# A nanobody against a Roseobacteraceae thermonuclease

The target is a thermonuclease family protein from Roseobacteraceae.

Target sequence: MVDGDTLWLGRIKVRLNGIDAPERGQPRFAAATRALRDVTRGQVVTRRLNGEKSYDRYIGSCFVGSVDVAAFVIASGNALDCARYSGGRYRSLETQEARRYITQAPYC

Starting nanobody, numbered sequentially along the chain: QVQLVESGGGLVQPGRSLRLSCAASGYSYRFYLMAWYRQAPGKQRELVASIMSDGSTNYADSVKGRFTISRDNGKNTVYLQMNSLKPEDTAVYYCNVNVLTYWGQGTQVTVSS

Modelled complex:
């Protein structure tokens, strides 16, 4: 597990598309990391990569059964929708606490 | 597939209370997050309250202090106690678990004089 929007799947690193999770040193960093770990721990994680890479990461979505793990982290109050890349797909899942305490990255 | 059955809605006067229930069953391995959303006519669905398996909660500002979310892990059931109801709380209320992308029929709550 890397952080709240990036995880290891075998030998590859996947950056979850359309989610803006706190970076190290920001409020809720540990909680976001823990949320992603909790929803994926002990589960089969299915990936859907969009063919893009960013540095050492593939870009895409990950699922546990029918659960979009990015949606889970956002709905748990630990990340924001990143509308530039999501098209607003996760906006309705944001908690007001997350909007209050998480500063959105400028590229969203 | 996870099945979600919402109940407890109705027509009530302002200031009254309702308690909503949602039973979750089916293929889910664990219910880490249970939540209530609502959708009023002509508006987007919005989060009302959520509760994690560790008991931590989130509330929309419009319902804080009036609504209480709770869960019974033995029954895989989430509850929403709605006190001091206002006309603006009128909506169809939906539960969701682990942020599933599909929704049930919901339960109608109408607050009217």
């Amino acid at each position: 597990m890397v952080d709240g929007d990036t995880l290891w799947l075998g030998r590859i690193k996947v950056r979850l598309n359309g989610i803006d999770a706190p970076e190290r040193g920001q409020p809720r960093f540990a909680a976001a990391t823990r949320a992603l770990r909790d929803v994926t721990r002990g589960q089969v994680v299915t990936r859907r990569l969009n063919g893009e890479k960013s540095y050492d990461r593939y870009i895409g979505s990950c699922f546990v059964g029918s659960v979009d793990v990015a949606a889970f982290v956002i709905a748990s109050g630990n990340a924001l929708d990143c509308a530039r890349y999501s098209g607003g797909r996760y906006r309705s899942l944001e908690t007001q606490e997350a909007r209050r305490y998480i500063t959105q990255a400028p590229y969203c | 597939q996870v099945q979600l059955v919402e109940s407890g809605g109705g027509l009530v006067q302002p200031g009254r209370s309702l308690r909503l229930s949602c039973a979750a069953s089916g293929y889910s391995y664990r219910f880490y997050l249970m939540a209530w959303y609502r959708q009023a006519p002509g508006k987007q669905r919005e989060l009302v309250a959520s509760i994690m398996s560790d008991g931590s909660t989130n509330y929309a500002d419009s319902v804080k202090g009036r609504f209480t979310i709770s869960r019974d892990n033995g029954k895989n059931t989430v509850y929403l106690q709605m006190n001091s109801l206002k006309p603006e709380d009128t909506a169809v209320y939906y539960c969701n678990v682990n942020v599933l992308t599909y929704w049930g029929q919901g339960t109608q709550v109408t607050v009217s004089s």

All structures and binding outcomes here are computed rather than measured.

## CDR3 and its neighbors

The first step is Val99→Trp in the binder's CDR3. Following this change, the target is predicted to be bound less well than by the starting design. Val99 sits against the target's helical residues Ala71, Phe72, Ala75 and Leu93, while the tryptophan variant finds no reliable placement. The large ring probably does not fit.

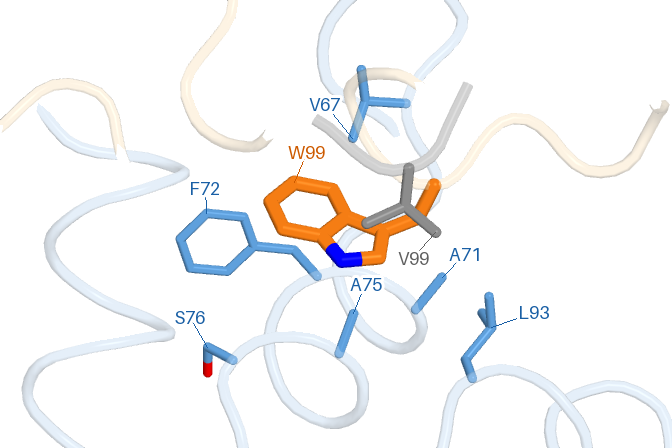
Val99→Trp near target Ala71, Phe72, Ala75 and Leu93, with the old side chain gray, the new one orange and target residues blue. Dashes in these pictures mark polar contacts in a single prediction; the discussion ignores those that don't recur across predictions.

The next variant combines Ser28→Thr in CDR1 with Leu100→Asp in CDR3, and its predicted binding is stronger than the starting design's. Leu100 only grazes the target's loop residues Ser66 and Val67, whereas aspartate hydrogen-bonds to the first and rests against the second. Thr28 brushes target Gln43, where serine had no steady contact, and binder Tyr29 shifts from Gln43 to Val67. The new hydrogen bond is a plausible cause, though this step cannot separate the changes. Both enter the current lead.

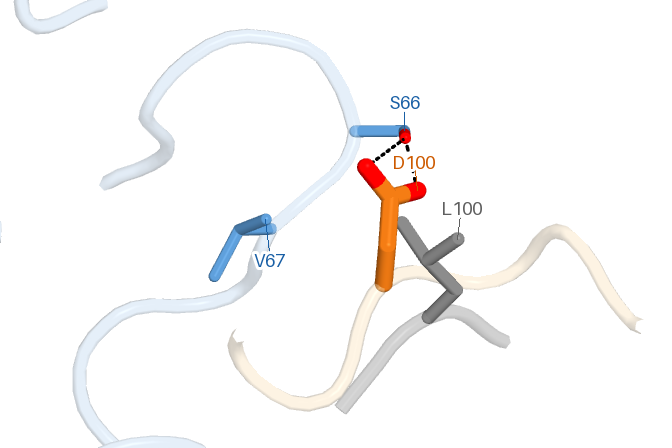
Leu100→Asp beside target Ser66 and Val67.

Think of Asn98→Asp, also in CDR3, as a large downgrade to predicted binding. Asn98 lies against target Phe72, and with aspartate the complex cannot be modelled with confidence. The two side chains are nearly the same shape, so the likely problem is a negative charge beside a nonpolar ring.

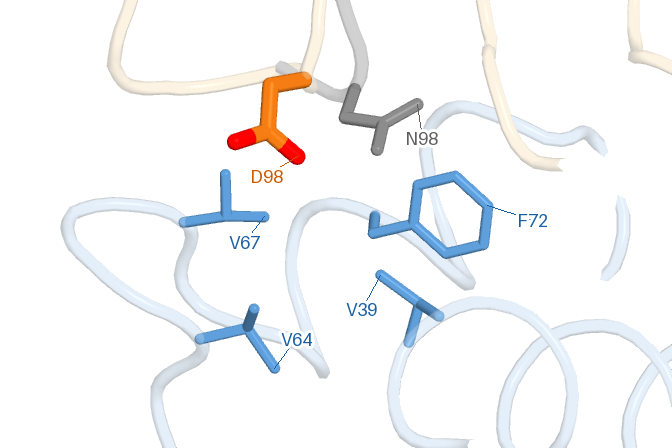
Asn98→Asp, overlaid on the earlier design's pose, near target Val67 and Phe72.

## CDR2 and the Ser66 loop

The Tyr59→Arg variant should bind about as well as the current lead. Both side chains at this CDR2 position only skim target Gln96, so the added charge seems to have little to act on. Tyrosine stays.

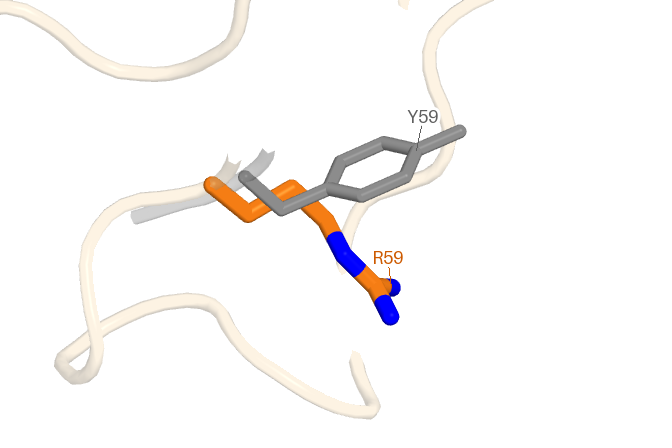
Tyr59→Arg, with no target residue close enough to be drawn.

Within the binder, pairing Met52→Ile with Asp100→Gln decreases predicted affinity. In CDR2, isoleucine touches target Ser76 just as methionine does. Gln100 keeps the hydrogen bond to target Ser66 but loses contact with Val67, and binder Tyr32 loses its bond to the backbone of target Asp38. Either change could be responsible.

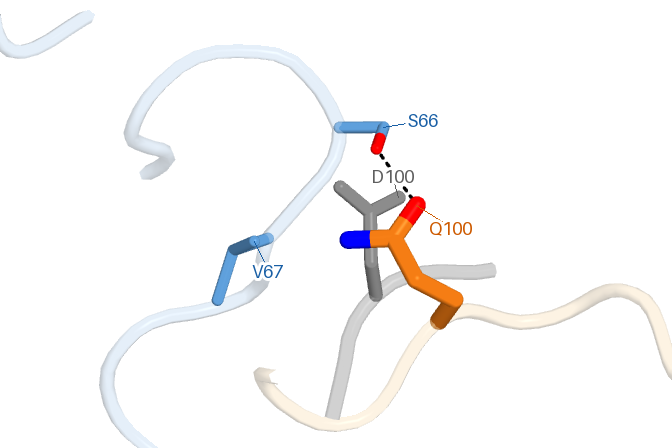
Asp100→Gln beside target Ser66 and Val67.

## CDR1 and the Val67 patch

For Tyr29→Phe, the prediction is strongly unfavorable. This CDR1 tyrosine leans on target Val67, and removing just its hydroxyl leaves no trustworthy pose. The modelled contacts show no hydrogen bond from that hydroxyl, so they do not explain the loss.

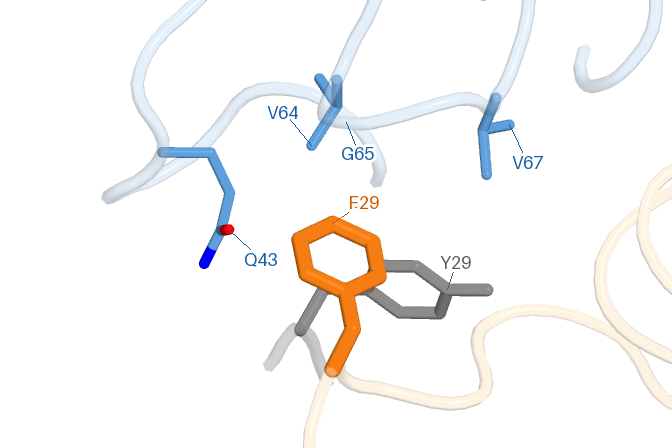
Tyr29→Phe near target Gln43, Val64 and Val67.

Following Tyr29→Ser, the target is expected to be bound far less well than by the current lead. Again there is no dependable pose. Serine has a hydroxyl, but is probably too short to cover target Val67 as the ring does.

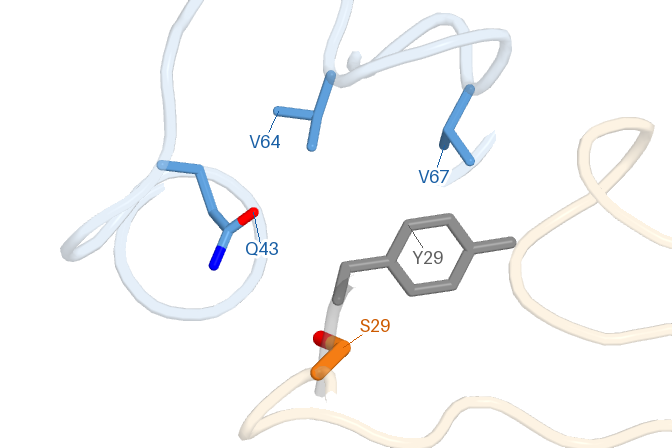
Tyr29→Ser, overlaid on the earlier design's pose, near target Gln43, Val64 and Val67.

Next comes Tyr29→Gln with Asp100→Ser, whose predicted binding is weaker than the current lead's. Gln29 trades packing on target Val67 for a hydrogen bond to the backbone of Val64. Ser100 loses aspartate's bond to target Ser66 and hardly reaches the loop. The drop is milder than with phenylalanine or serine at 29, hinting that this position suits a long side chain with a polar tip, although the second change clouds the comparison.

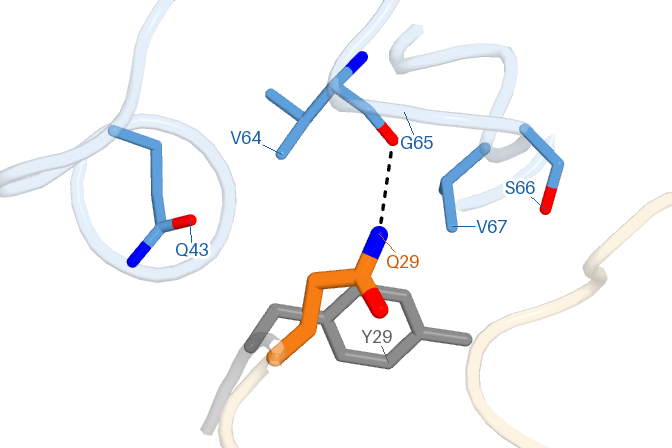
Tyr29→Gln near target Val64, Ser66 and Val67.

## Around Phe72 and Asp38

Think of Asn98→Trp as a steep downgrade to computed binding. Asparagine's contact with target Phe72 gives way to an uncertain complex. An aromatic partner for Phe72 sounds attractive, but there may be no room for one here.

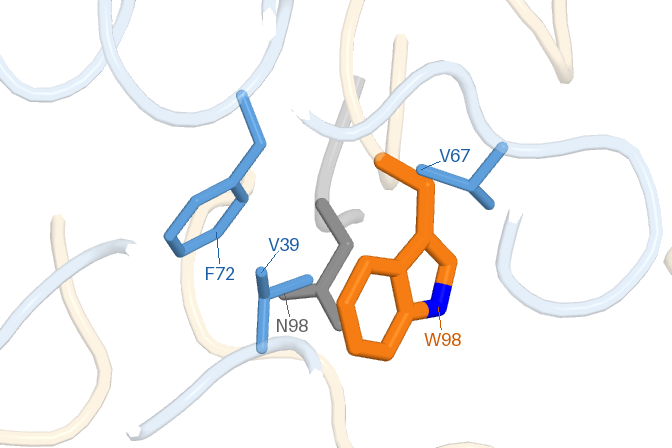
Asn98→Trp near target Val39, Val67 and Phe72.

The Tyr32→Leu variant should bind far more tightly than the current lead. In CDR1, leucine keeps tyrosine's packing against target Asp38, Val39 and Phe72 but gives up its hydrogen bond to the Asp38 backbone. Binder Arg30 now bonds to the backbones of both Asp38 and Arg41, and binder Met52 reaches Phe72. The smaller nonpolar side chain seems to let its neighbors settle in, more than repaying the lost bond. This becomes the current lead.

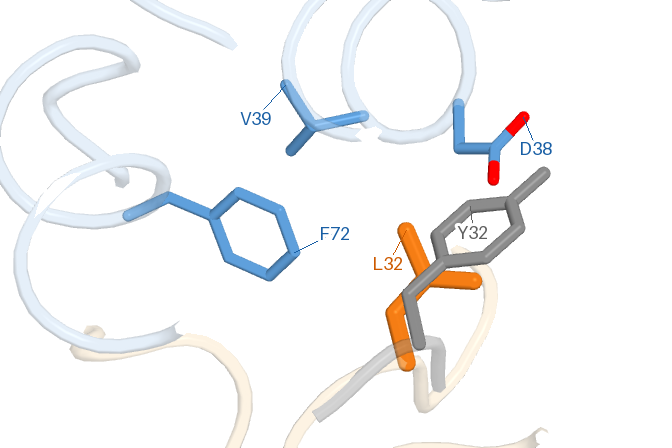
Tyr32→Leu against target Asp38, Val39 and Phe72.

Within CDR1, the Arg30→Tyr change sharply decreases predicted affinity. Arginine supplies those two backbone hydrogen bonds, and with tyrosine no convincing pose emerges. Its long reach and multiple hydrogen-bond donors apparently outweigh any repulsion from nearby target Arg41.

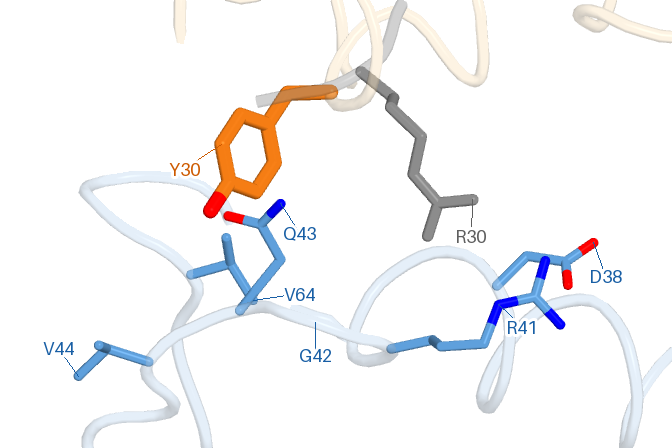
Arg30→Tyr, overlaid on the earlier design's pose, near target Asp38 and Arg41.

Asn98→Gly is computed to be highly unfavorable. In the current lead, Asn98 contacts both Val67 and Phe72 on the target, while glycine scarcely meets Val67. Binder Tyr29 also leaves Val67, and Arg30 loses both backbone bonds. New contacts from CDR2 and the framework do not compensate, suggesting that Asn98 helps hold CDR1 in position.

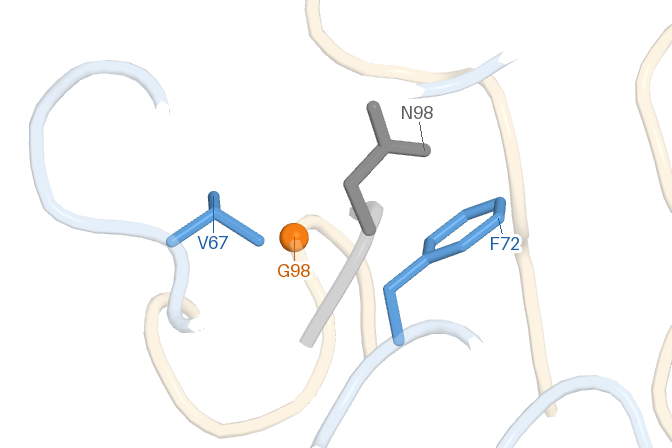
Asn98→Gly beside target Val67 and Phe72.

Following Asn98→Gln, the target is predicted to be bound much more weakly than by the current lead. Glutamine keeps the amide and adds a single carbon, yet no reliable pose replaces asparagine's fit against target Val67 and Phe72. Taken together, the variants suggest this spot needs a neutral side chain of just asparagine's size.

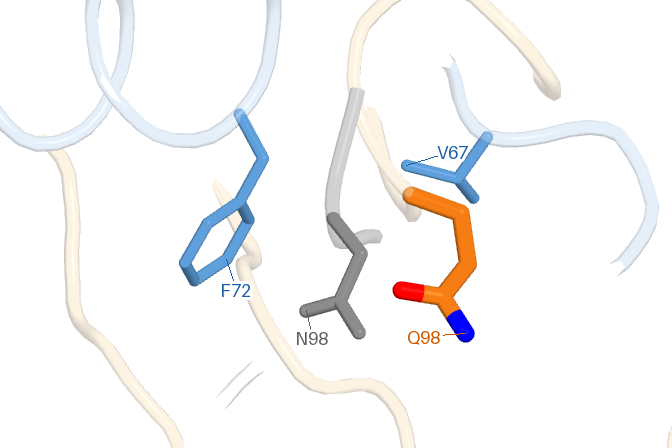
Asn98→Gln beside target Val67 and Phe72.

## The Ser66 loop and Thr95

For the Asp100→Val variant, modelled binding is far weaker than the current lead's. Valine cannot hydrogen-bond to target Ser66 through its side chain and only grazes Val67. Binder Tyr29 and Asn98 both lose Val67 too, so aspartate may anchor this whole patch.

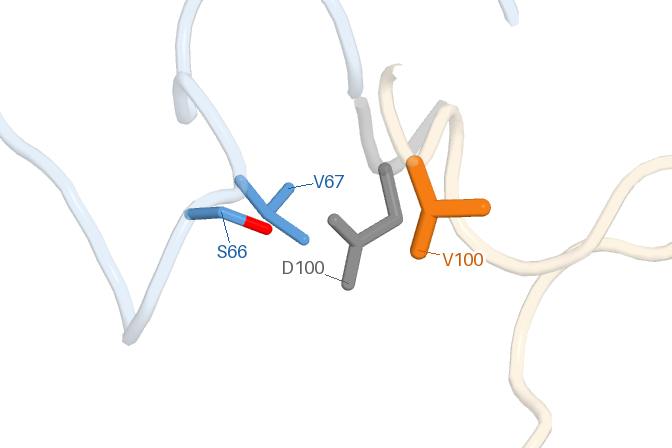
Asp100→Val beside target Ser66 and Val67.

Think of Asp100→Leu, which restores the starting residue, as a downgrade to expected binding. The bond to target Ser66 disappears, leucine makes only glancing contact with the loop, and binder Asn98 slips off Val67. Because this change comes alone, it supports the idea that aspartate contributed to the earlier gain alongside Thr28.

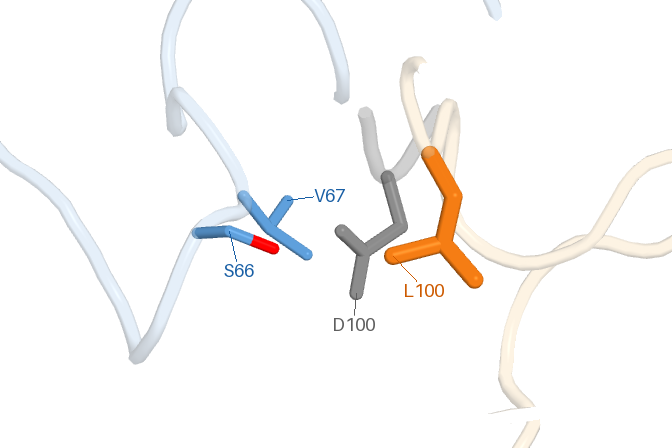
Asp100→Leu beside target Ser66 and Val67.

The variant with both Asn58→Tyr and Asp100→Leu should bind far less tightly than the current lead. In CDR2, Tyr58 keeps asparagine's contact with target Thr95, adds Glu97 and bonds to the Gln96 backbone. Leu100 touches target Ser66 without aspartate's hydrogen bond. Meanwhile, binder Tyr29 loses Val67, and Met52 loses Phe72 and Ser76. The result is worse than with Leu100 alone, so tyrosine's extra contacts may come at the cost of the fit elsewhere.

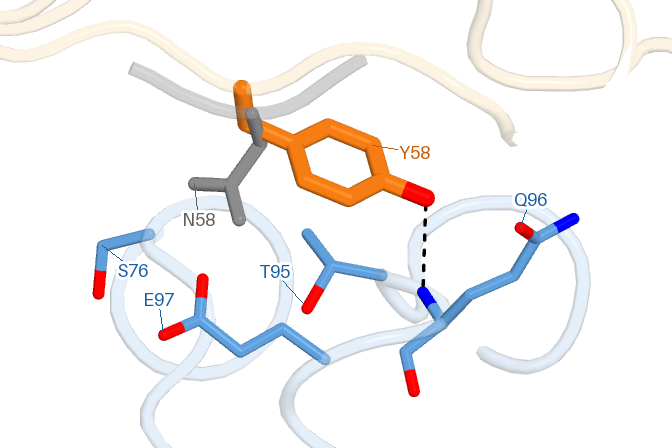
Asn58→Tyr near target Thr95, Gln96 and Glu97.

## The Ala71–Ser76 helix

Within CDR3, the Val99→Ala change increases predicted affinity. Valine touches target Ala71 and Leu93, and alanine only Ala71. The framework gains, however: binder Tyr37 meets Leu93, Leu47 meets Thr95, and Asp61 forms a backbone hydrogen bond with Gln96, although Met52 leaves Ser76. A smaller residue probably lets the binder sit closer, which also fits the tryptophan result. Ala99 joins the current lead.

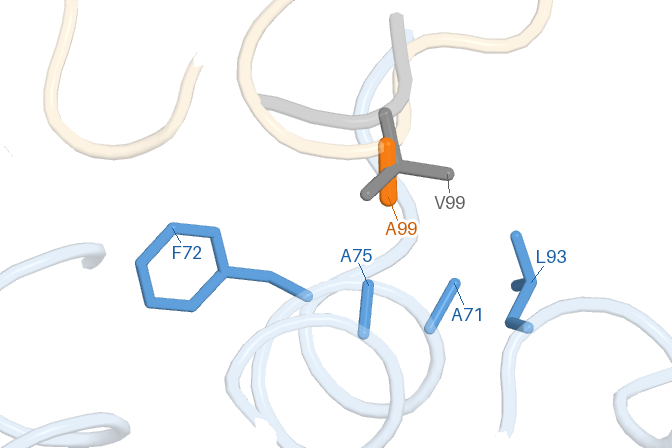
Val99→Ala near target Ala71, Phe72, Ala75 and Leu93.

Leu33→Phe together with Asp100→Ser is predicted to be very unfavorable. In CDR1, phenylalanine covers the same target residues as leucine: Phe72, Ala75 and Ser76. Ser100 keeps a hydrogen bond to target Ser66 but loses aspartate's packing on Ser66 and Val67, while binder Thr101 gains bonds to the Ser66 backbone. Crowding at 33 or looser packing at 100 could be the cause.

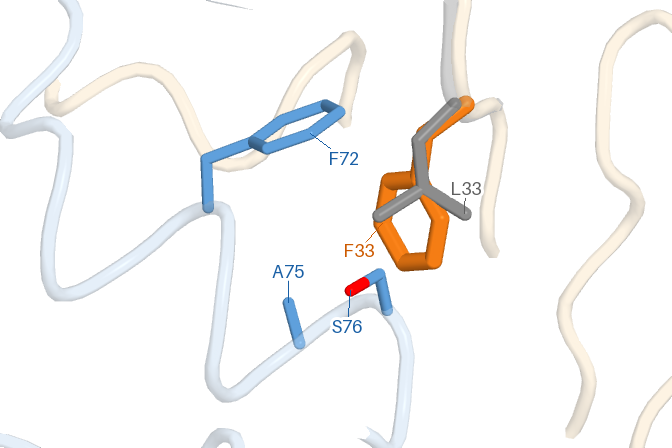
Leu33→Phe against target Phe72, Ala75 and Ser76.

## What this target wants

The best design carries Ser28→Thr, Tyr32→Leu, Val99→Ala and Leu100→Asp. Its interface is modelled with confidence, and it is predicted to bind far better than the starting nanobody.

Final sequence: QVQLVESGGGLVQPGRSLRLSCAASGYTYRFLLMAWYRQAPGKQRELVASIMSDGSTNYADSVKGRFTISRDNGKNTVYLQMNSLKPEDTAVYYCNVNADTYWGQGTQVTVSS

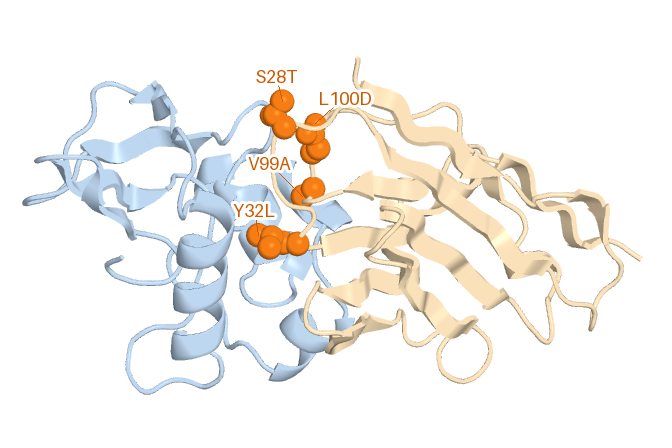
The whole final complex, with the target pale blue, the binder pale orange and side chains that differ from the start as orange spheres.

Along the target's helices, the predictions favor modest nonpolar side chains: leucine at binder position 32 against Asp38, Val39 and Phe72, and alanine at 99 against Ala71. Binder Leu33 and Met52 complete the cover of Phe72, though neither was changed on its own.

Near the target's loops, the favored chemistry is more specific. Binder Tyr29 covers Val64 and Val67, Arg30 bonds to the Asp38 and Arg41 backbones, and Asn98 fits against Val67 and Phe72. At binder position 100, aspartate is the only residue tried that both bonds to Ser66 and packs against Val67.

Binder Tyr37, Leu47, Asn58 and Asp61 extend the interface across target Leu93, Thr95 and Gln96, with Asp61 also forming a salt bridge to target Arg100. Position 59 appears to matter little.

The predictions argue against bulk at 99, nonpolar residues at 100, and the replacements tried for Tyr29, Arg30 and Asn98, even near-identical ones. They favor side chains that let the whole binding face settle over those that merely add contacts of their own.